Varying an antibody Fv against a DUF5655 protein

The target is a DUF5655 domain-containing protein from Xanthomonadaceae: MPPVWICPDCGRTFNRANVRHSCGTGDRAAMLANKPANLVALYEELERTAKAYGDIEIVAKDRYALFRTTRIFADVVFMKDVLRLALQLDRVVEHPLFFKTVQDPRGRVQQVAKLHDLAELRAIEPYLRQAHRYATT

The starting Fv, with VH and VL each numbered sequentially: VH: QVQLVQSGAEVKKPGASVKVSCKAFGYTFTDNDIHWVRQAPGQGLEWVGWINPDDGETRYAQKFQGRVTMTRDTSISTAYMELSRLRSDDTAVYYCARSGDWRPDVVDSWGQGTMVTVSS VL: DIQMTQSPSSVSASVGDRVTIACQASQYIDDSLNWYQQRPGKAPQLLIYAASTLQSGVPSRFSGSGSGTDFTLTINSLQPEDFATYYCQQDDKYPQTFGGGTKLEIK

Predicted complex (target, then binder):
Amino acid sequence: MPPVWICPDCGRTFNRANVRHSCGTGDRAAMLANKPANLVALYEELERTAKAYGDIEIVAKDRYALFRTTRIFADVVFMKDVLRLALQLDRVVEHPLFFKTVQDPRGRVQQVAKLHDLAELRAIEPYLRQAHRYATT
Amino acid sequence: QVQLVQSGAEVKKPGASVKVSCKAFGYTFTDNDIHWVRQAPGQGLEWVGWINPDDGETRYAQKFQGRVTMTRDTSISTAYMELSRLRSDDTAVYYCARSGDWRPDVVDSWGQGTMVTVSS
Amino acid sequence: DIQMTQSPSSVSASVGDRVTIACQASQYIDDSLNWYQQRPGKAPQLLIYAASTLQSGVPSRFSGSGSGTDFTLTINSLQPEDFATYYCQQDDKYPQTFGGGTKLEIK
Repeated sequence: MPPVWICPDCGRTFNRANVRHSCGTGDRAAMLANKPANLVALYEELERTAKAYGDIEIVAKDRYALFRTTRIFADVVFMKDVLRLALQLDRVVEHPLFFKTVQDPRGRVQQVAKLHDLAELRAIEPYLRQAHRYATT
Repeated sequence: QVQLVQSGAEVKKPGASVKVSCKAFGYTFTDNDIHWVRQAPGQGLEWVGWINPDDGETRYAQKFQGRVTMTRDTSISTAYMELSRLRSDDTAVYYCARSGDWRPDVVDSWGQGTMVTVSS
Repeated sequence: DIQMTQSPSSVSASVGDRVTIACQASQYIDDSLNWYQQRPGKAPQLLIYAASTLQSGVPSRFSGSGSGTDFTLTINSLQPEDFATYYCQQDDKYPQTFGGGTKLEIK
């Protein structure tokens, strides 16, 4: 198994030492800056929910976040009035909140939902858990 | 169906400015960023920047900072890119492109391009 | 700035062939890698985003793979309409940058 390296500056984990990457303390704060308070609160609950499944890494980019174990299982985008949540799944699931489904030739499925509030997060939570499970196997 | 229609070709002298327009159809203009990307003749693609049409926030590539201004008019669903102090190496096709519904820096719909030629 | 290196710069292939195009980032970019197709005289079109996810309407003969620094676009069973230049693009960090392009010529 390749060694695990934790960047001392930003805390990200890599499979080899001194990996060049977009290292920035405060990337999460910058991503959350100037966002509507209700979307920030919803995002924080989404983070907390995913962290409860086990050890995960959350990588903030300039305008979206990646949720990962050894593989990315979700990405989250701040839109104007919703969070857009994309889940990586091993099968197509049916739920009214998924407005888009993409299946690649290898059988990987991406399903996308728009989350406006906590009720919608709770409705989608079982599939977020499925995505995390898929990413740990 | 999403469509971006750009203004026509421009010929300019060094030192002048050019303003290219990009009119959006088929979606709510303020929902998605507009990116600008240029391509010199026979060359690859170069990102210039983006504008968020909702609040007018912009981000520019550092090499264009101070020479480029991106604006929009939401009443006519139109984005603009103005490039000043033109040089011959600014000769390129300038594209506008709409951010996709997935990640904001992925563009999924492109205008037809506007050729800007800078020659003395 | 993140440099994106594409190889090969050009390739000639026959209809029905399998073609592979590589893209390497100068630093770790996770899956923040997108592929565009540009036919002669046309604007680019999005093929693949997030390294491996096909854009809606893109034929399944296109696939993307890779993560981190090394990425691949594969075209299975090449068709005449696939004659184009292909660009990778990173969206990990501003400024967004593109690879130099790979021109695919059909014999």

All structures and binding outcomes here are computed predictions, not measurements.

Trial 1. Does VH Asp31→His weaken or strengthen binding? In the starting design, the first parent, this CDR-H1 aspartate only grazes target Met79.

Result: It strengthens predicted binding, and the variant becomes the parent. The histidine lies against target Phe99 and Lys100, with a backbone hydrogen bond to the lysine. The Fv shifts, bringing VH Asp54 to target Lys114, and these gains apparently outweigh a lost salt bridge between VH Arg103 and target Asp75.

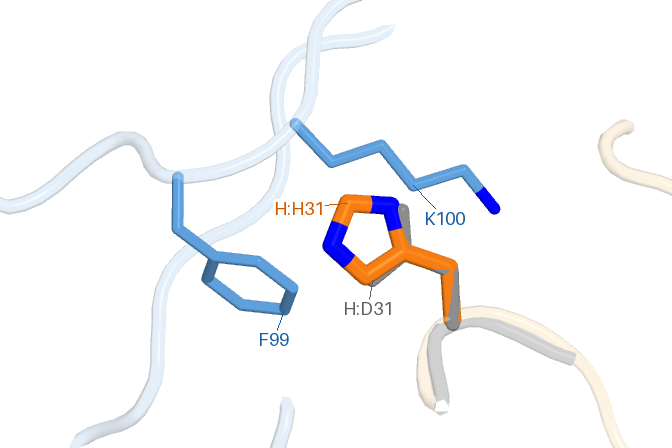
VH Asp31→His beside target Phe99 and Lys100 (blue), with the old side chain (gray) overlaid on the pose of the new (orange). Here and below, any dashes link polar atoms that lie close in one sampled model; the text follows the consensus of the predictions, so the two can differ.

Trial 2. Is VH Asn32→Glu + VL Tyr49→Glu at least as good as the parent? The asparagine brushes target Lys100, and the framework tyrosine hydrogen-bonds to target Arg108.

Result: Yes, it roughly matches in the model, though the parent stays. VH Glu32 skims target Arg84 and VL Glu49 finds no lasting partner, suggesting that the tyrosine's bond is dispensable.

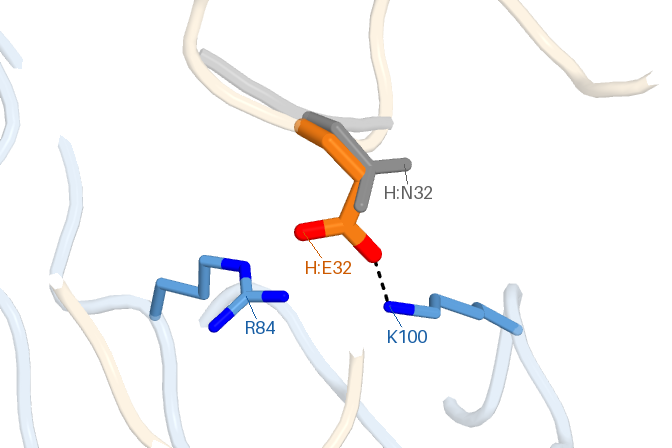
VH Asn32→Glu with target Arg84 and Lys100.

Trial 3. Can VH Asp101→Ser + VL Tyr28→Arg + VL Asp92→Glu out-bind the parent? The aspartates pair with target Lys100 and Lys61, respectively. The CDR-L1 tyrosine rests against target Phe14, Val19 and His21.

Result: No, it is predicted to fall far short. Both salt bridges go, and VL Arg28 leaves the tyrosine's patch for target Asp9. Lost charge pairing and lost aromatic packing could each contribute.

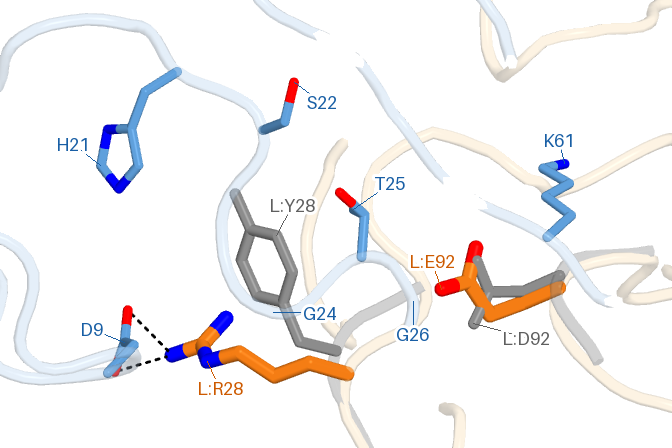
VL Tyr28→Arg + VL Asp92→Glu near target Asp9, His21 and Lys61.

Trial 4. Would VL Asp91→Leu give a better binder? This CDR-L3 aspartate has only glancing contact with target Lys61 and Tyr64.

Result: No, a much worse one is predicted. The leucine hardly reaches target Tyr64, while VH His31 loses its hold on target Lys100. The sparse local contacts do not explain so large a drop.

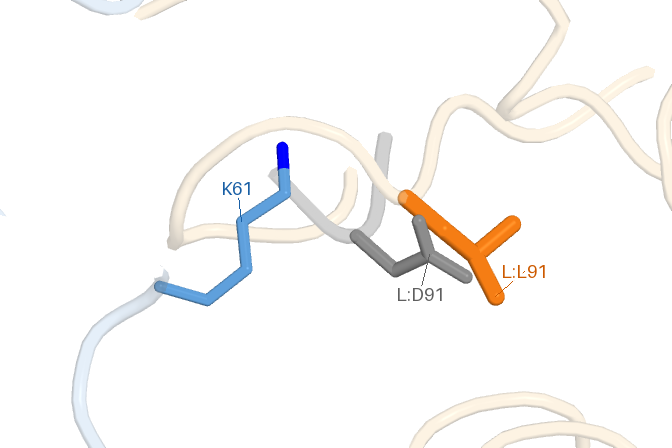
VL Asp91→Leu beside target Lys61.

Trial 5. Is VL Tyr94→Arg a help, a hindrance or neither? This CDR-L3 tyrosine lies against target Asp62 and Arg63 and hydrogen-bonds with both.

Result: A large hindrance to modelled binding. The arginine forms a salt bridge with target Asp62 but sits close to the positive Arg63 next door. Repulsion may explain why the Fv shifts and VH His31 loses its contacts.

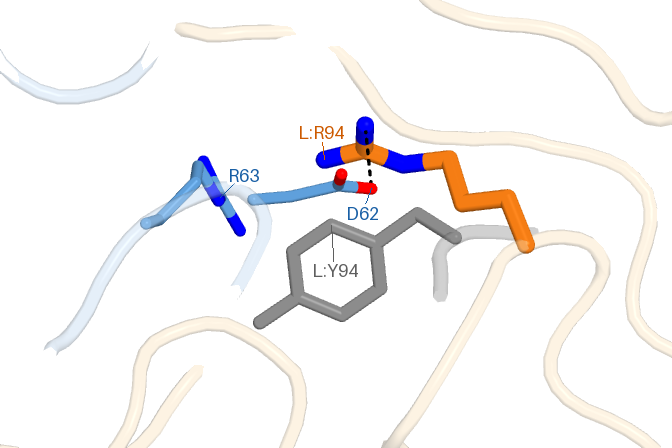
VL Tyr94→Arg with target Asp62 and Arg63.

Trial 6. Would VH Trp50→Glu + VH Trp102→Met be worth keeping? VH Trp50 leans on target Arg63, while VH Trp102, in CDR-H3, covers target Val102, Asp104 and Arg108 through Gln110.

Result: No, predicted binding declines. The glutamate makes little contact with target Arg63 despite its opposite charge, and the methionine moves to target Lys100 and Val112 in a shifted pose. Broad rings probably fit better, though the two effects cannot be separated.

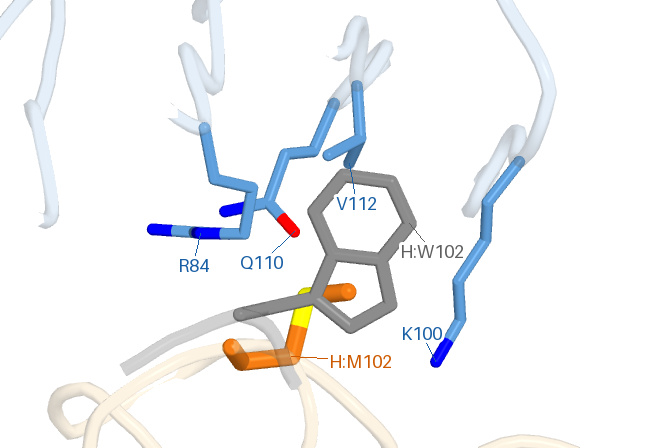
VH Trp102→Met near target Arg84, Lys100, Gln110 and Val112, with the old binder overlaid on the new pose.

Trial 7. Does VH Asp54→Tyr + VH Glu57→Leu + VH Asp101→Leu weaken or strengthen binding? The aspartates form salt bridges with target Lys114 and Lys100, respectively, and the CDR-H2 glutamate rests on target Lys80.

Result: It strengthens computed binding, and all three changes enter the parent. VH Tyr54 and VH Leu57 both sit against target Met79, while VH Leu101 retains contact with target Val102 and Gln110. Nonpolar packing around the methionine may outweigh the lost salt bridges, but this trial alone credits no single change.

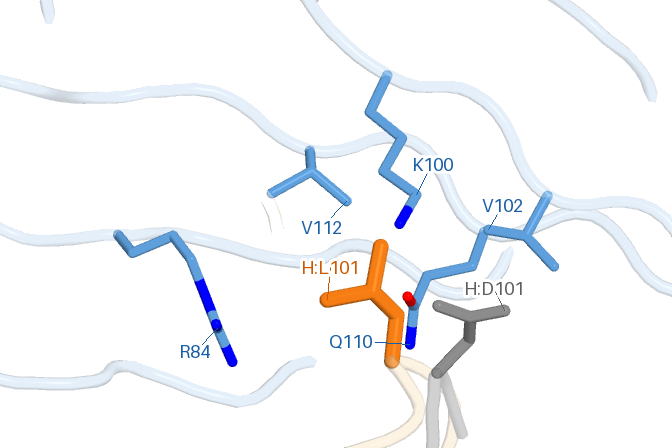
VH Asp101→Leu near target Lys100, Val102 and Gln110.

Trial 8. Does VH His35→Gly + VH Asp55→Asn at least equal the new parent? The histidine grazes target Arg63, and the CDR-H2 aspartate hydrogen-bonds to the backbone of target Lys80.

Result: No, it falls far short in the prediction. Neither new residue holds a stable contact, and the Fv moves. The lost bond may matter, or glycine may leave neighbouring loops less well supported.

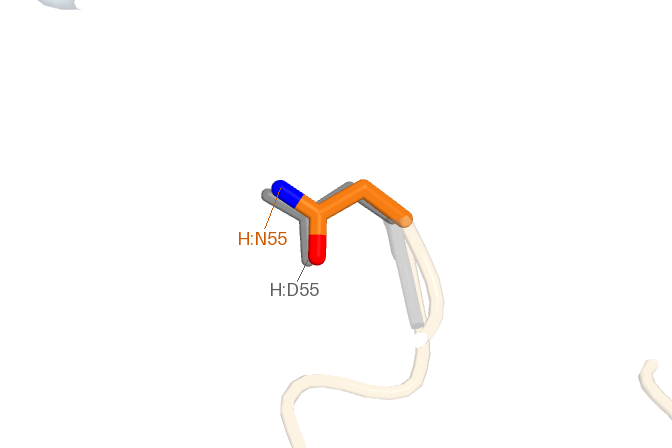
VH Asp55→Asn, with the old binder overlaid on the new pose and no target residue near enough to draw.

Trial 9. Can VH Pro104→Gln + VL Ser32→Asp + VL Asp92→Ile out-bind the parent? The CDR-H3 proline nestles among target Tyr64, Asp75 and Val77. The serine hydrogen-bonds to target Lys61, which also pairs with VL Asp92.

Result: No, predicted binding is far worse. The complex cannot be placed reliably, so new contacts are unknown. Loosening a proline-stiffened loop and removing a charge partner are both plausible causes.

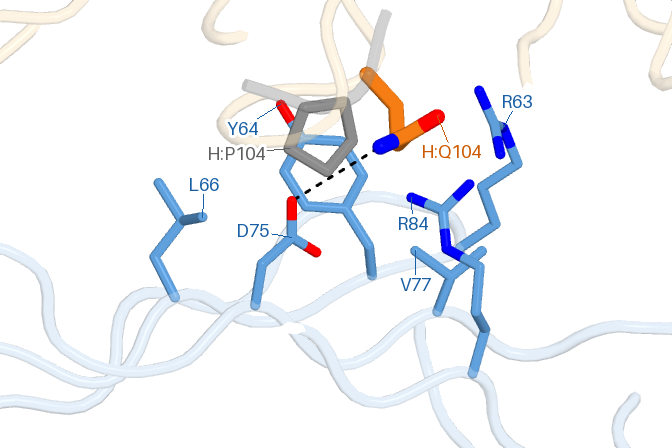
VH Pro104→Gln near target Tyr64, Asp75 and Val77.

Trial 10. Would VH Leu101→Arg + VH Arg103→Gln + VH Asp105→Ile give a better binder? In this CDR-H3 stretch, the leucine touches target Val102, the arginine lies along target Leu66 and Ile72, and the aspartate pairs with target Arg63.

Result: No, a far worse one is expected, and no dependable pose emerges. Losing the salt bridge could hurt, as could moving a positive charge toward target Lys100.

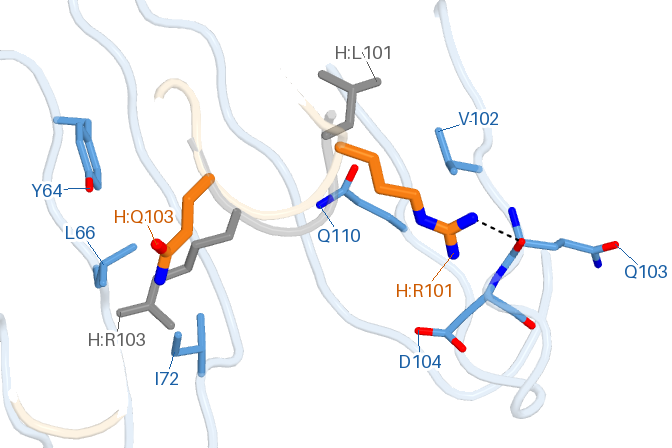
VH Leu101→Arg + VH Arg103→Gln near target Leu66, Ile72, Val102 and Gln110.

Trial 11. Is VH Asp33→Leu a help, a hindrance or neither? This CDR-H1 aspartate also forms a salt bridge with target Arg63.

Result: A severe hindrance in the model, which no longer settles on a trustworthy complex. Leucine is similar in size but uncharged, so this lone change suggests that the salt bridge anchors the interface.

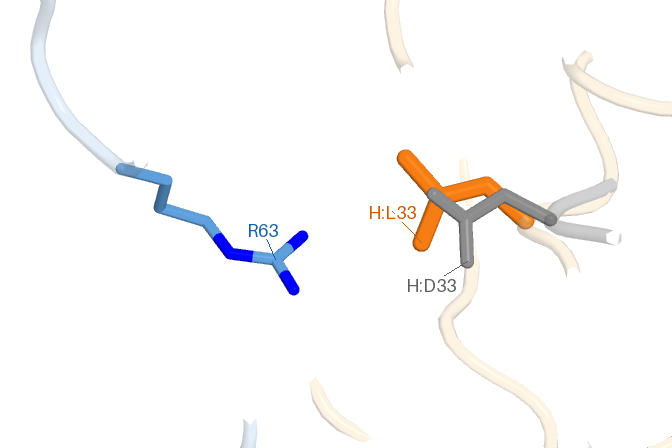
VH Asp33→Leu beside target Arg63.

Trial 12. Would VH Arg103→Gln alone be worth keeping? The arginine contacts target Leu66 and Ile72 and sits near the like charge of target Lys61.

Result: No, computed binding declines. The glutamine makes a backbone hydrogen bond with target Asp75, but neighbouring VH Trp102 slides from target Val102 and Gln103 toward Ile72 and Phe73. Arginine's long side chain may position the loop well enough to offset any repulsion.

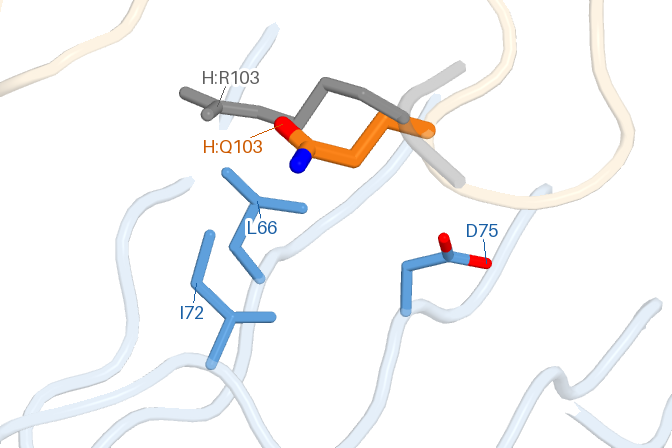
VH Arg103→Gln with target Leu66, Ile72 and Asp75.

Trial 13. Does VH Trp102→Tyr + VH Arg103→Gly weaken or strengthen binding? The tryptophan spans the target strands carrying Val102 and Gln110, and the arginine meets target Leu66 and Ile72.

Result: It greatly weakens predicted binding. The tyrosine has no persistent contact, and the glycine just reaches target Asp75. An aromatic ring seems insufficient here, at least beside a flexible glycine.

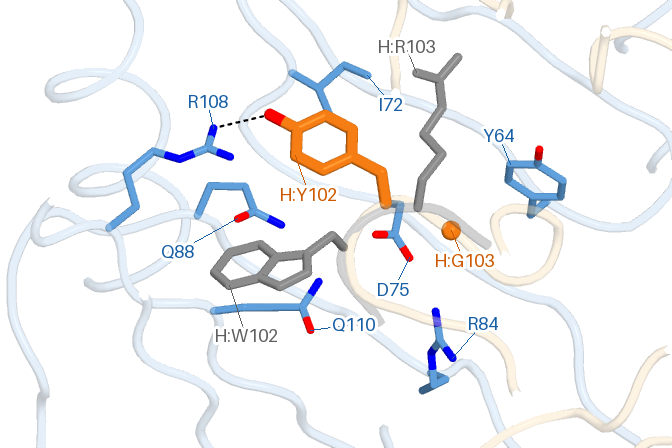
VH Trp102→Tyr + VH Arg103→Gly near target Ile72, Asp75, Arg108 and Gln110.

Trial 14. Is VH Leu57→Glu + VL Asp30→Leu at least as good as the parent? VH Leu57 rests on target Met79, and the CDR-L1 aspartate pairs with target Arg12.

Result: No, modelled binding falls far short. VH Glu57 merely brushes target Phe78, and VL Leu30 lies against target Arg68. Giving up both a nonpolar contact and a salt bridge probably accounts for the drop, in unknown shares.

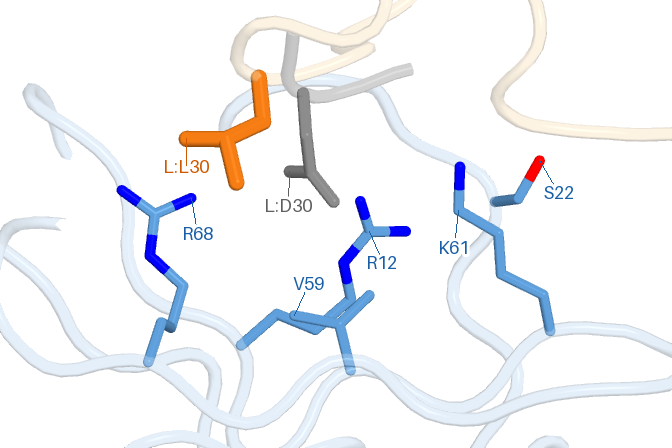
VL Asp30→Leu near target Arg12, Lys61 and Arg68.

Trial 15. Can VH Trp102→Val out-bind the parent? The tryptophan covers target Val102 through Asp104 and Arg108 through Gln110.

Result: No, it is predicted to fall far behind. The valine settles by target Asp75 and Ala86, and the shifted Fv loses the VH His31 contacts. Valine is probably too small to span those strands.

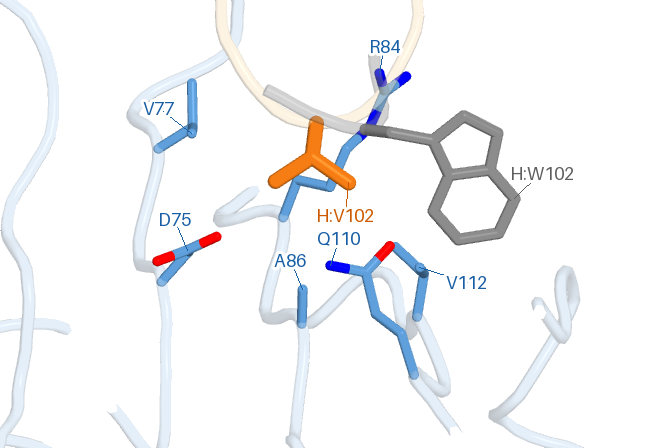
VH Trp102→Val near target Asp75, Ala86 and Gln110, with the old binder overlaid on the new pose.

Trial 16. Would VH Trp102→Ser, replacing the same strand-covering ring, give a better binder?

Result: No, a worse one is predicted, though the loss is smaller than with valine. Serine also gives up the broad contact, but it hydrogen-bonds to target Asp75 and Gln88, which may partly compensate.

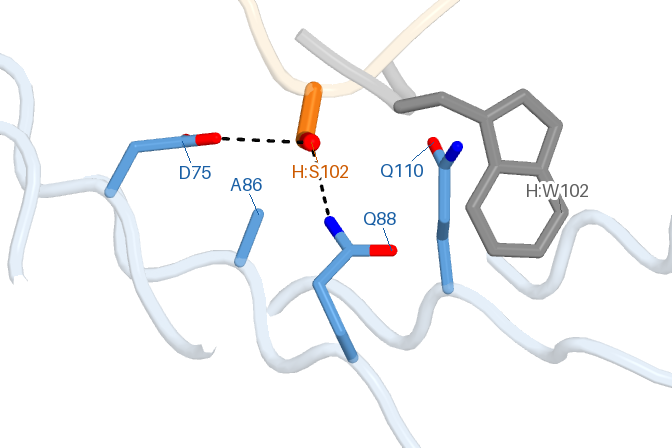
VH Trp102→Ser with target Asp75, Ala86, Gln88 and Gln110.

Trial 17. Is VH Tyr54→Asp + VH Leu101→Asp a help, a hindrance or neither? The tyrosine contacts target Met79 and Lys114, and the leucine contacts target Val102 and Gln110.

Result: A help to predicted binding, and both changes are kept. The restored aspartates retain those partners and regain salt bridges with target Lys114 and Lys100. This variant differs from that of trial 1 only by VH Glu57→Leu, so that change probably drives the gain in trial 7.

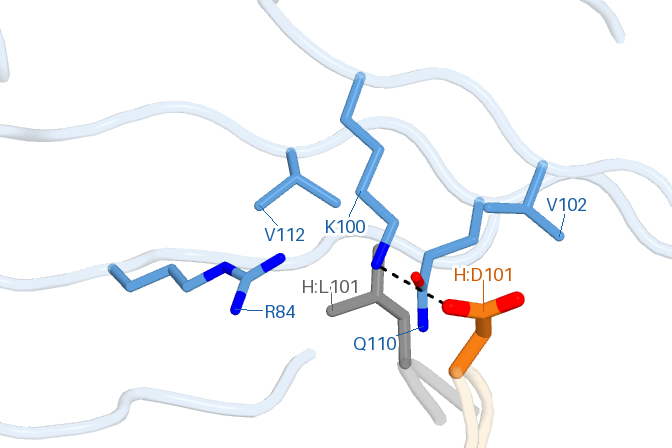
VH Leu101→Asp near target Lys100, Val102 and Gln110.

The best design overall carries VH Asp31→His + VH Glu57→Leu and is predicted to bind far better than the start: VH: QVQLVQSGAEVKKPGASVKVSCKAFGYTFTHNDIHWVRQAPGQGLEWVGWINPDDGLTRYAQKFQGRVTMTRDTSISTAYMELSRLRSDDTAVYYCARSGDWRPDVVDSWGQGTMVTVSS VL: DIQMTQSPSSVSASVGDRVTIACQASQYIDDSLNWYQQRPGKAPQLLIYAASTLQSGVPSRFSGSGSGTDFTLTINSLQPEDFATYYCQQDDKYPQTFGGGTKLEIK

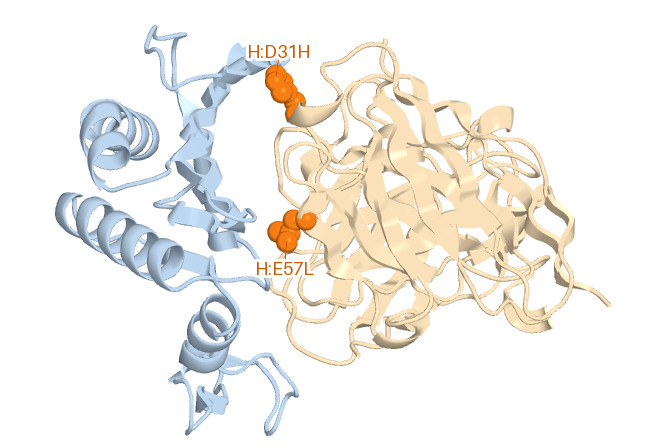
The final complex, with the target pale blue, the binder pale orange, and VH His31 and VH Leu57 as orange spheres.

The predictions favor acidic side chains facing this target's positive charges. The clearest case is VH Asp33 at target Arg63. Grouped changes also support VH Asp105 at that arginine, VH Asp54 at target Lys114, VH Asp101 at target Lys100, VL Asp30 at target Arg12 and VL Asp92 at target Lys61. VL Asp91 is preferred to leucine for reasons the contacts leave unclear.

For packing, they favor a broad tryptophan at VH 102 across the target's strands, a long arginine at VH 103 and probably a rigid proline at VH 104. VH His31 suits target Phe99 and Lys100, and nonpolar VH Leu57 suits target Met79. Tyrosine fits at VL 94, beside target Asp62 and Arg63, and probably at VL 28, against target Phe14 and His21. The predictions argue against shrinking VH Trp102, placing a positive charge beside target Arg63, or trading paired aspartates for nonpolar side chains.